Designing an antibody against a DUF2007 domain

The surface this antibody covered was mostly helical, with exposed hydrophobic side chains set among charged ones, many of them acidic. Nearby strands and loops completed the site. It belonged to a DUF2007 domain-containing protein from Flammeovirgaceae, and the binder was an Fv, a pair of heavy-chain and light-chain variable domains.

The target sequence: MSNWVKIFASDQIYKAEIVKSVLEERGIVAVILDKRDSSYNDFGLREVMVDESRKEEAETIIKQDVELK

The starting antibody: VH: QVQLVQSGAEVKKPGASVKVSCKASGYTFRYQVITWVRQAPGQGLEWMGWIILISGFTNYAQRLQGRVTMTTDTSTSTAYMELRSLRSDDTAVYYCARIPFSLYDDKYDGDQPWGQGTLVTVSS VL: DIQMTQSPSSLSASVGDRVTITCRASQSNIEGLNWYQQKPGKAPKLLISAASTLQSGVPSRFSGSGSGTDFTLTISSLQPDDFATYYCQQSYRGLYTFGQGTKLEIK

Modelled complex:
Amino acid sequence: MSNWVKIFASDQIYKAEIVKSVLEERGIVAVILDKRDSSYNDFGLREVMVDESRKEEAETIIKQDVELK
Amino acid sequence: QVQLVQSGAEVKKPGASVKVSCKASGYTFRYQVITWVRQAPGQGLEWMGWIILISGFTNYAQRLQGRVTMTTDTSTSTAYMELRSLRSDDTAVYYCARIPFSLYDDKYDGDQPWGQGTLVTVSS
Amino acid sequence: DIQMTQSPSSLSASVGDRVTITCRASQSNIEGLNWYQQKPGKAPKLLISAASTLQSGVPSRFSGSGSGTDFTLTISSLQPDDFATYYCQQSYRGLYTFGQGTKLEIK
């Protein structure tokens, strides 16, 4: 059974979508949880989730590929 | 440095379509987000939508849903905005602009640079 | 849809004056607030992002403040180069809205 863990969060939709796209280009399945429609009052937050086994790899990719301007 | 250069002015009849291009030049990040804004003569700025270049993901102003399509051609570093079923009140200067990208710092989350603008005139 | 109301819609002021322009959002949970300057025939220029962050190359006489629904652009000592129309812009859930603009005329 896989465990999904958060590796990135932003209230900006485009940041979450870019992170997801980059991870999927590198073969990591990613999903976005949009908490703005949650009953938990977590409005404006999008979380990018990956399988726990890919967490460290995903975090490295984000730092190397996405933070570069 | 990044510059945005837009296609030239156009004159259209009501019911036609227009497609405005926005070419990025200089150093270009693969993760650019291009926003489109228009301004009718003597009026304020109206946000139209944005597109993420790497994925083609778009988000449009509700008033323009169904009439606007934003696309990209990554081989030429060009974004496009197409507006269909033109009306006289679509007469405006159309601008593209970049949204700078930083994952963890909102200090750069504003539209810059801007293209020079493209006048689209819709007349009978 | 969030609406942005700028006040005043126009004003005249003298060189050296302190000028304040306000922007009110129709709801308090906006995710970003920017200020732009636009001169006739030119594209807008970003002055301030994130309500208060002054952009590179923008003179220090410009400042922004506010939170919730009420936001302010201040010019501490007006200069001739500041003749322009000023716009606020909010963001919420990936959607953006400009205020209607404030035209600033220098006496």
């Amino acid at each position: 059974m896989s465990n999904w863990v958060k590796i990135f969060a932003s209230d900006q939709i485009y940041k979450a979508e870019i992170v997801k796209s980059v991870l999927e280009e590198r073969g990591i399945v990613a999903v976005i949880l949009d908490k703005r429609d949650s009953s938990y009052n977590d409005f404006g937050l999008r979380e990018v989730m990956v399988d726990e086994s890919r967490k460290e790899e995903a975090e490295t990719i984000i730092k190397q590929d996405v933070e570069l301007k | 440095q990044v510059q945005l250069v837009q296609s030239g002015a156009e004159v259209k009849k009501p019911g036609a379509s227009v497609k405005v291009s926005c070419k990025a030049s200089g150093y270009t990040f693969r993760y650019q987000v291009i926003t489109w804004v228009r301004q009718a003569p003597g009026q304020g700025l109206e946000w139209m939508g944005w597109i993420i270049l790497i994925s083609g993901f778009t988000n449009y102003a509700q008033r323009l849903q169904g009439r606007v399509t934003m696309t990209t051609d990554t081989s030429t570093s060009t974004a496009y905005m197409e507006l269909r079923s033109l009306r006289s009140d679509d007469t405006a200067v159309y601008y593209c602009a970049r949204i700078p990208f930083s994952l963890y710092d909102d200090k750069y989350d504003g539209d810059q640079p801007w293209g020079q603008g493209t006048l689209v005139t819709v007349s009978s | 849809d969030i609406q942005m109301t700028q006040s005043p819609s126009s004003l005249s002021a003298s060189v050296g004056d302190r000028v304040t322009i306000t922007c009110r959002a129709s709801q308090s949970n906006i995710e970003g607030l920017n200020w732009y300057q636009q001169k006739p025939g030119k594209a807008p220029k970003l002055l301030i992002s994130a309500a208060s962050t002054l952009q590179s190359g923008v003179p220090s006489r410009f400042s922004g403040s506010g939170s919730g629904t009420d936001f302010t652009l201040t010019i501490s000592s007006l200069q001739p180069d500041d003749f322009a129309t000023y716009y606020c812009q909010q963001s919420y859930r990936g959607l953006y809205t400009f205020g209607q603009g404030t035209k600033l005329e220098i006496k």

All structures were predicted, and all outcomes came from scoring their interfaces, with nothing measured. In each round a script changed the parent, meaning the best design so far. Residues are numbered sequentially along each chain, not by an antibody scheme.

Round 1 made the heavy-chain changes F29D/R30Y, and the design ranked worse. In the parent, heavy-chain F29 lay against target K69 and heavy-chain R30 formed a salt bridge with target E25. The variant could not be placed reliably on the target, so losing those contacts was only a possible explanation. The pair was dropped.

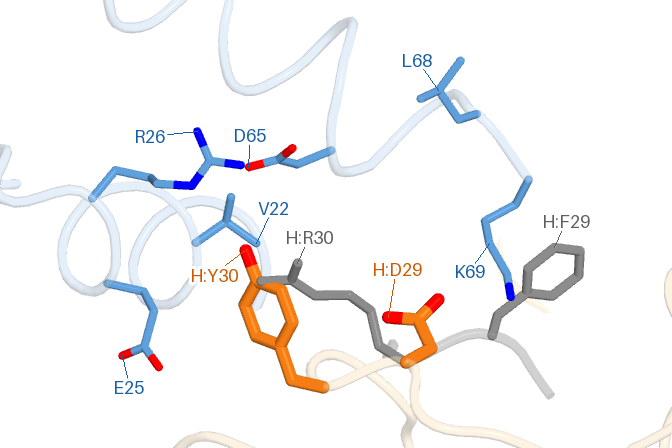
Heavy-chain F29D/R30Y near target E25 and K69, with old side chains in gray, new ones in orange and target residues in blue. The close-ups each come from a single predicted structure, whose polar contacts are dashed; the text follows the consensus of the predictions, so the two can differ.

Round 2 tried light-chain G32R, and predicted binding was improved. The glycine had made no lasting contact, whereas the arginine formed a salt bridge with target D11 and rested against target Q12. Reaching this acidic loop with a long, positive side chain probably explained the gain. This design became the parent.

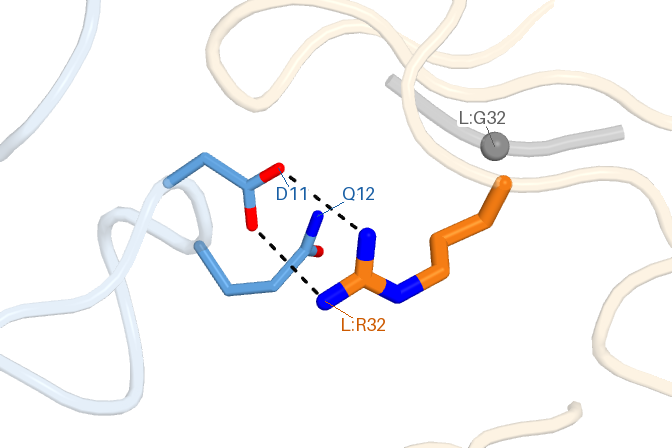
Light-chain G32R beside target D11 and Q12.

Round 3, heavy-chain F57V/F101M/L103R, was predicted to bind more weakly and was discarded. The valine lost the old ring's packing on target I13 and only grazed target E17, while the methionine gave up target Y14 and I18. The arginine gained a salt bridge with target E67 but let go of target V19 and V66. Together, the hydrophobic losses seemed to outweigh one new charge pair.

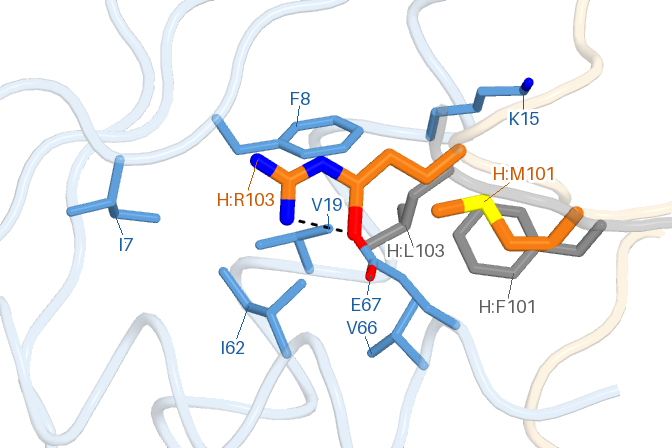
Heavy-chain F101M/L103R among target F8, K15, V19, V66 and E67.

Round 4 combined heavy-chain S55N/Y104H with light-chain Y92E, leaving predicted binding essentially unchanged. The asparagine added a hydrogen bond to target S21, but the histidine lost the tyrosine's contact with target F8, and the glutamate put a negative charge near target D11. Gains and losses may have cancelled, and the parent stayed.

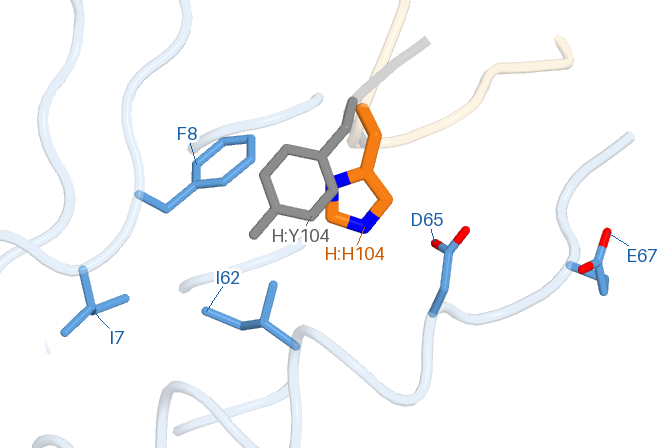
Heavy-chain Y104H near target F8, I62 and E67.

Round 5 paired heavy-chain I54Y with light-chain R93N and ranked about level with the parent. The tyrosine hydrogen-bonded to target E25, which the isoleucine had only brushed. Light-chain R93 had formed a salt bridge with target D34 while sitting close to the positive target residues R36 and R46. Asparagine traded both the attraction and the likely repulsion for a hydrogen bond to target R46. The variant was not kept.

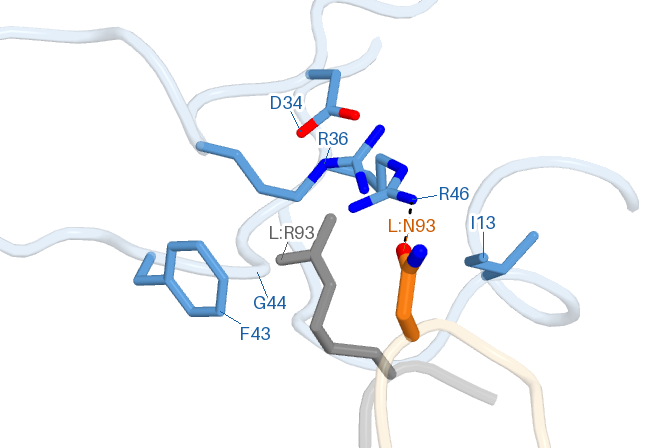
Light-chain R93N with target D34, R36 and R46.

Round 6 joined heavy-chain F101W/S102V to light-chain R93N, and the result was superior by the score. Tryptophan covered the same target residues as phenylalanine had, Y14, K15, I18 and V66, perhaps more fully with its larger ring. Valine kept the backbone hydrogen bond to target K15 but lost serine's bond to target E67, and asparagine again bonded to target R46. No single change could be credited, and all three were carried forward.

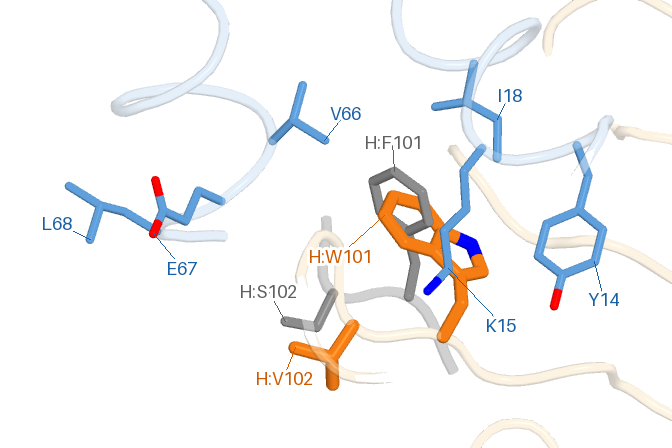
Heavy-chain F101W/S102V among target Y14, K15, I18, V66 and E67.

In round 7, heavy-chain F57N/D109K left predicted binding about the same. The asparagine replaced packing on target I13 and E17 with a hydrogen bond to the latter. The lysine lost the aspartate's hydrogen bond to target Y14 and its salt bridge with target K15. Although heavy-chain I54 gained some packing, the contacts did not readily explain why these losses cost so little. The parent was retained.

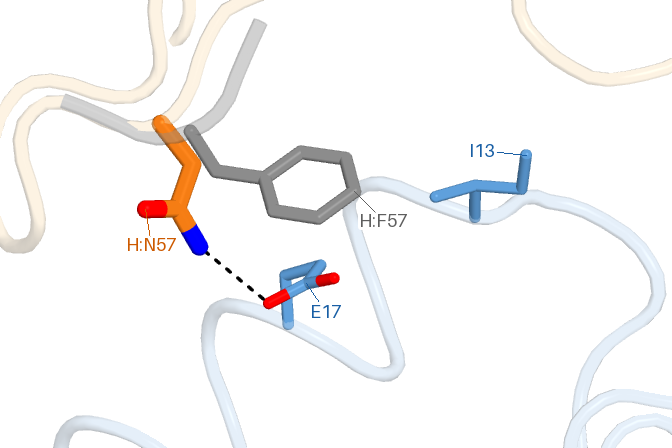
Heavy-chain F57N beside target I13 and E17.

Round 8 tested light-chain G94S, which was comparable by the score. Where glycine had hardly reached target I13, serine packed against it and hydrogen-bonded to its backbone. Heavy-chain I52 lost contact with target E17, possibly offsetting that gain, and the change was not adopted.

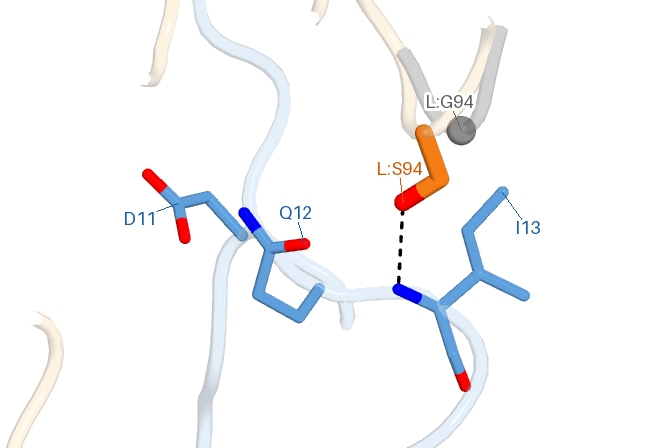
Light-chain G94S near target D11, Q12 and I13.

Round 9 brought together heavy-chain L103I/D106Y and light-chain E31S, and predicted binding was reduced. The isoleucine retained leucine's contacts with target F8, V66 and E67, and heavy-chain position 106 only skimmed target K15 either way. The clearest loss came with the shorter serine, which gave up glutamate's packing on target D11 and hydrogen bond to target Q12. That was a plausible cause, though untested alone, and the set was dropped.

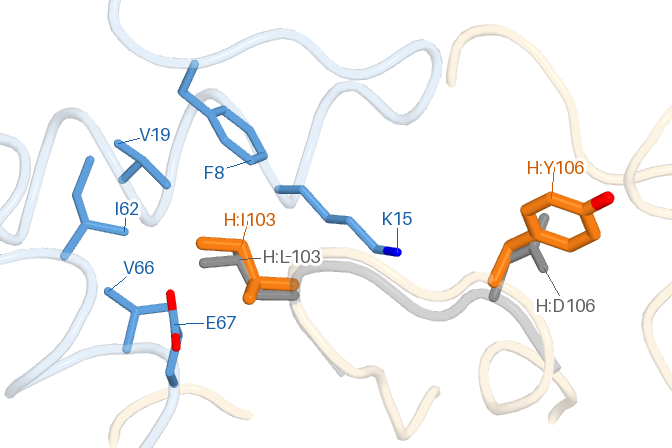
Heavy-chain L103I/D106Y with target F8, K15, V66 and E67.

Round 10, heavy-chain Y31M with light-chain S91G, was predicted to bind more tightly. The tyrosine had rested on target V22, while the flexible methionine lay against target I18, V66 and K69, perhaps fitting that largely hydrophobic patch better. The glycine removed a faint contact with target Q12. Nearby, light-chain R32 lost its hold on target D11 and Q12, and light-chain E31 now met target Q12 through a backbone hydrogen bond. Both changes entered the parent, their separate effects unknown.

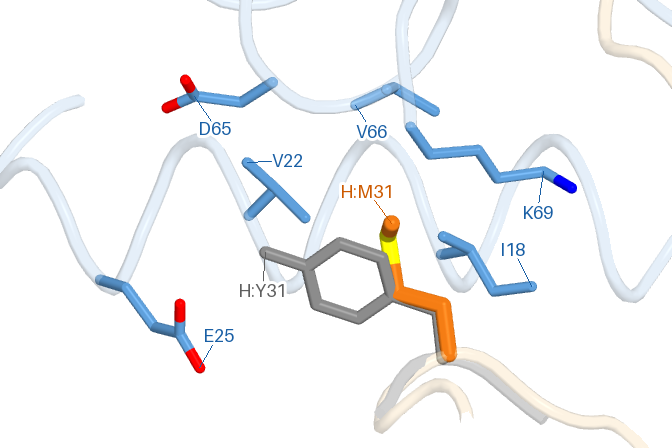
Heavy-chain Y31M among target I18, V22, V66 and K69.

Round 11 combined heavy-chain M31Y/D109N with light-chain Y92L and ranked far worse. The restored tyrosine touched target I18 and V22 and hydrogen-bonded to target E25, but lacked methionine's contacts with target V66 and K69. Asparagine kept the bond to target Y14 without the salt bridge to target K15, and leucine lost a faint contact with target D42. Several losses may have added up, and the parent stood.

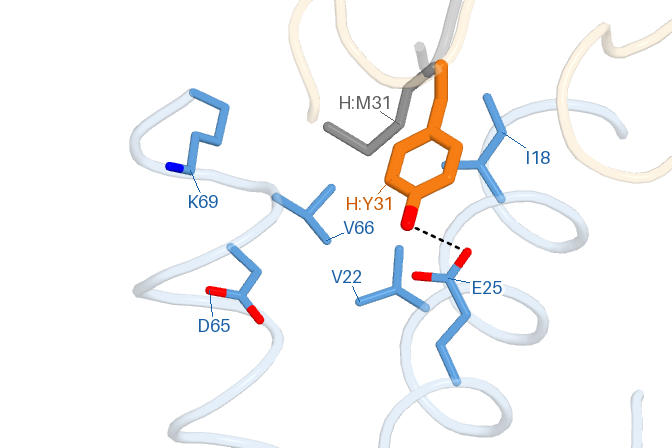
Heavy-chain M31Y with target I18, V22, E25, V66 and K69.

Round 12 tried heavy-chain I54Y with light-chain I30G/Y92L, which was inferior by the score and set aside. The tyrosine added a hydrogen bond to target E25, and the leucine packed on target F43, so the direct contacts offered little explanation. Light-chain position 30 had no steady target contact before or after, but glycine may have loosened its loop, where light-chain E31 lost the backbone bond to target Q12.

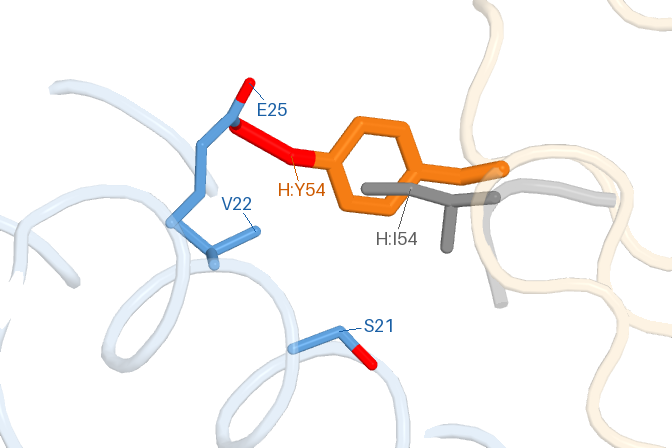
Heavy-chain I54Y beside target S21, V22 and E25.

In round 13, light-chain Y92G alone reduced predicted binding. The tyrosine had only grazed target D42, and the glycine made similarly faint contacts with target Q12 and F43. The backbone bond between light-chain E31 and target Q12 disappeared again, suggesting that the ring helped position the neighbouring loop. The parent kept its tyrosine.

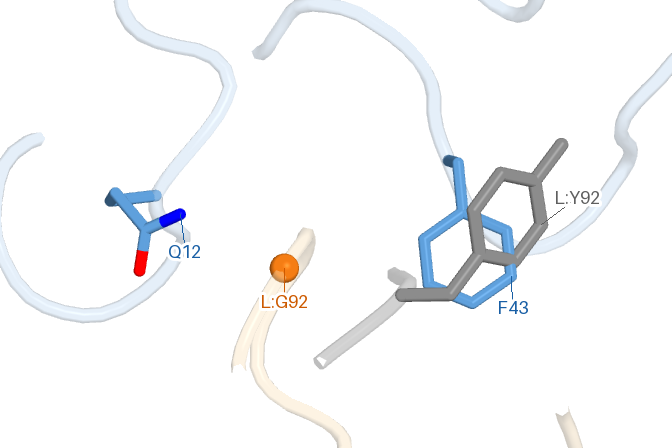
Light-chain Y92G near target Q12 and F43, with the old binder laid onto the new pose.

Round 14 made heavy-chain T58P/D109N and light-chain I30G, and the design was predicted to bind more weakly. Of these positions, only heavy-chain 109 had steadily contacted the target, and asparagine lost both target Y14 and K15. Since round 7 had tolerated that same loss, backbone effects of the proline or glycine may also have mattered. None was kept.

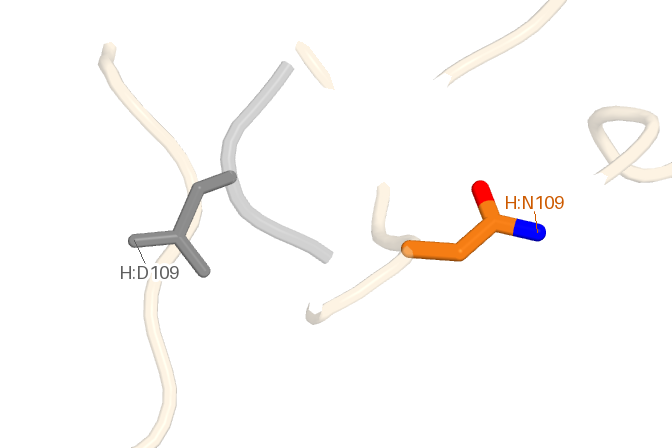
Heavy-chain D109N, with the old binder laid onto the new pose and no target residue close enough to draw.

Round 15 introduced heavy-chain F29Y, and predicted binding was effectively unchanged. Either ring lay against target K69, and the added hydroxyl apparently contributed little. The parent remained in place.

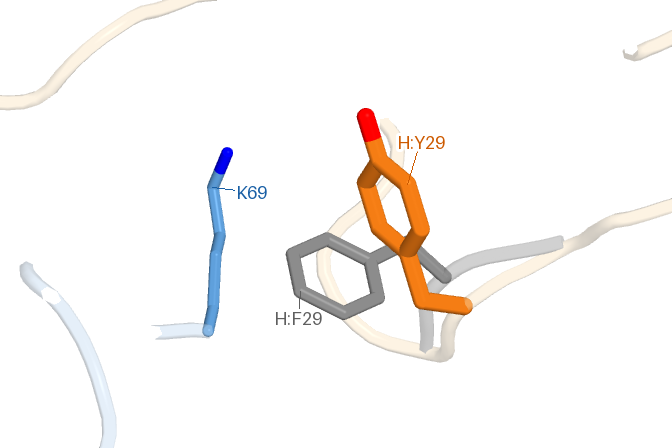
Heavy-chain F29Y beside target K69.

The best design overall came from round 10 and carried heavy-chain Y31M/F101W/S102V with light-chain G32R/S91G/R93N. It ranked far better than the start, and its interface was predicted with confidence.

Its sequence: VH: QVQLVQSGAEVKKPGASVKVSCKASGYTFRMQVITWVRQAPGQGLEWMGWIILISGFTNYAQRLQGRVTMTTDTSTSTAYMELRSLRSDDTAVYYCARIPWVLYDDKYDGDQPWGQGTLVTVSS VL: DIQMTQSPSSLSASVGDRVTITCRASQSNIERLNWYQQKPGKAPKLLISAASTLQSGVPSRFSGSGSGTDFTLTISSLQPDDFATYYCQQGYNGLYTFGQGTKLEIK

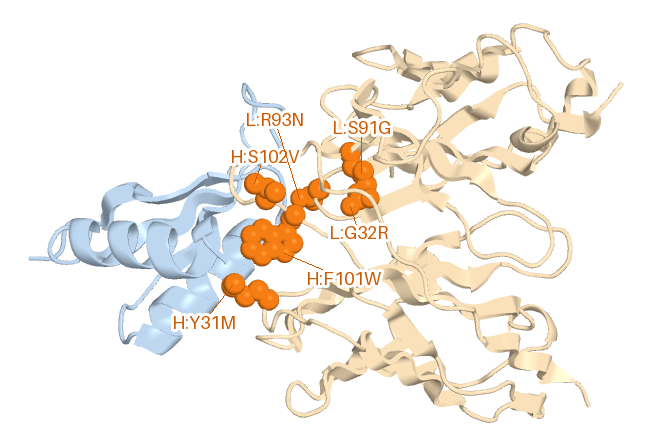
The whole final complex, with the target in pale blue, the binder in pale orange and side chains that differ from the start as orange spheres.

The predictions favored generous hydrophobic cover of the target's helical face. Heavy-chain M31 and W101 shared target I18 and V66, heavy-chain W50 and I52 met target Y14, and heavy-chain L103 and Y104 covered target F8. Polar partners surrounded this core: heavy-chain R30 for target E25, light-chain E31 for target Q12, and neutral light-chain N93 beside target R36 and R46. Heavy-chain D109 paired with target Y14 and K15, although one variant did about as well without it. Arginine at light-chain 32 helped when introduced, but its salt bridge was absent from the best model.

The predictions disfavored combinations that thinned the hydrophobic core, replaced heavy-chain F29 and R30 together, or put glycine at light-chain 30, as well as glycine alone at light-chain 92. Extra hydrogen bonds at the rim were no reliable route to tighter predicted binding, and even a side chain that scarcely met the target could be worth keeping.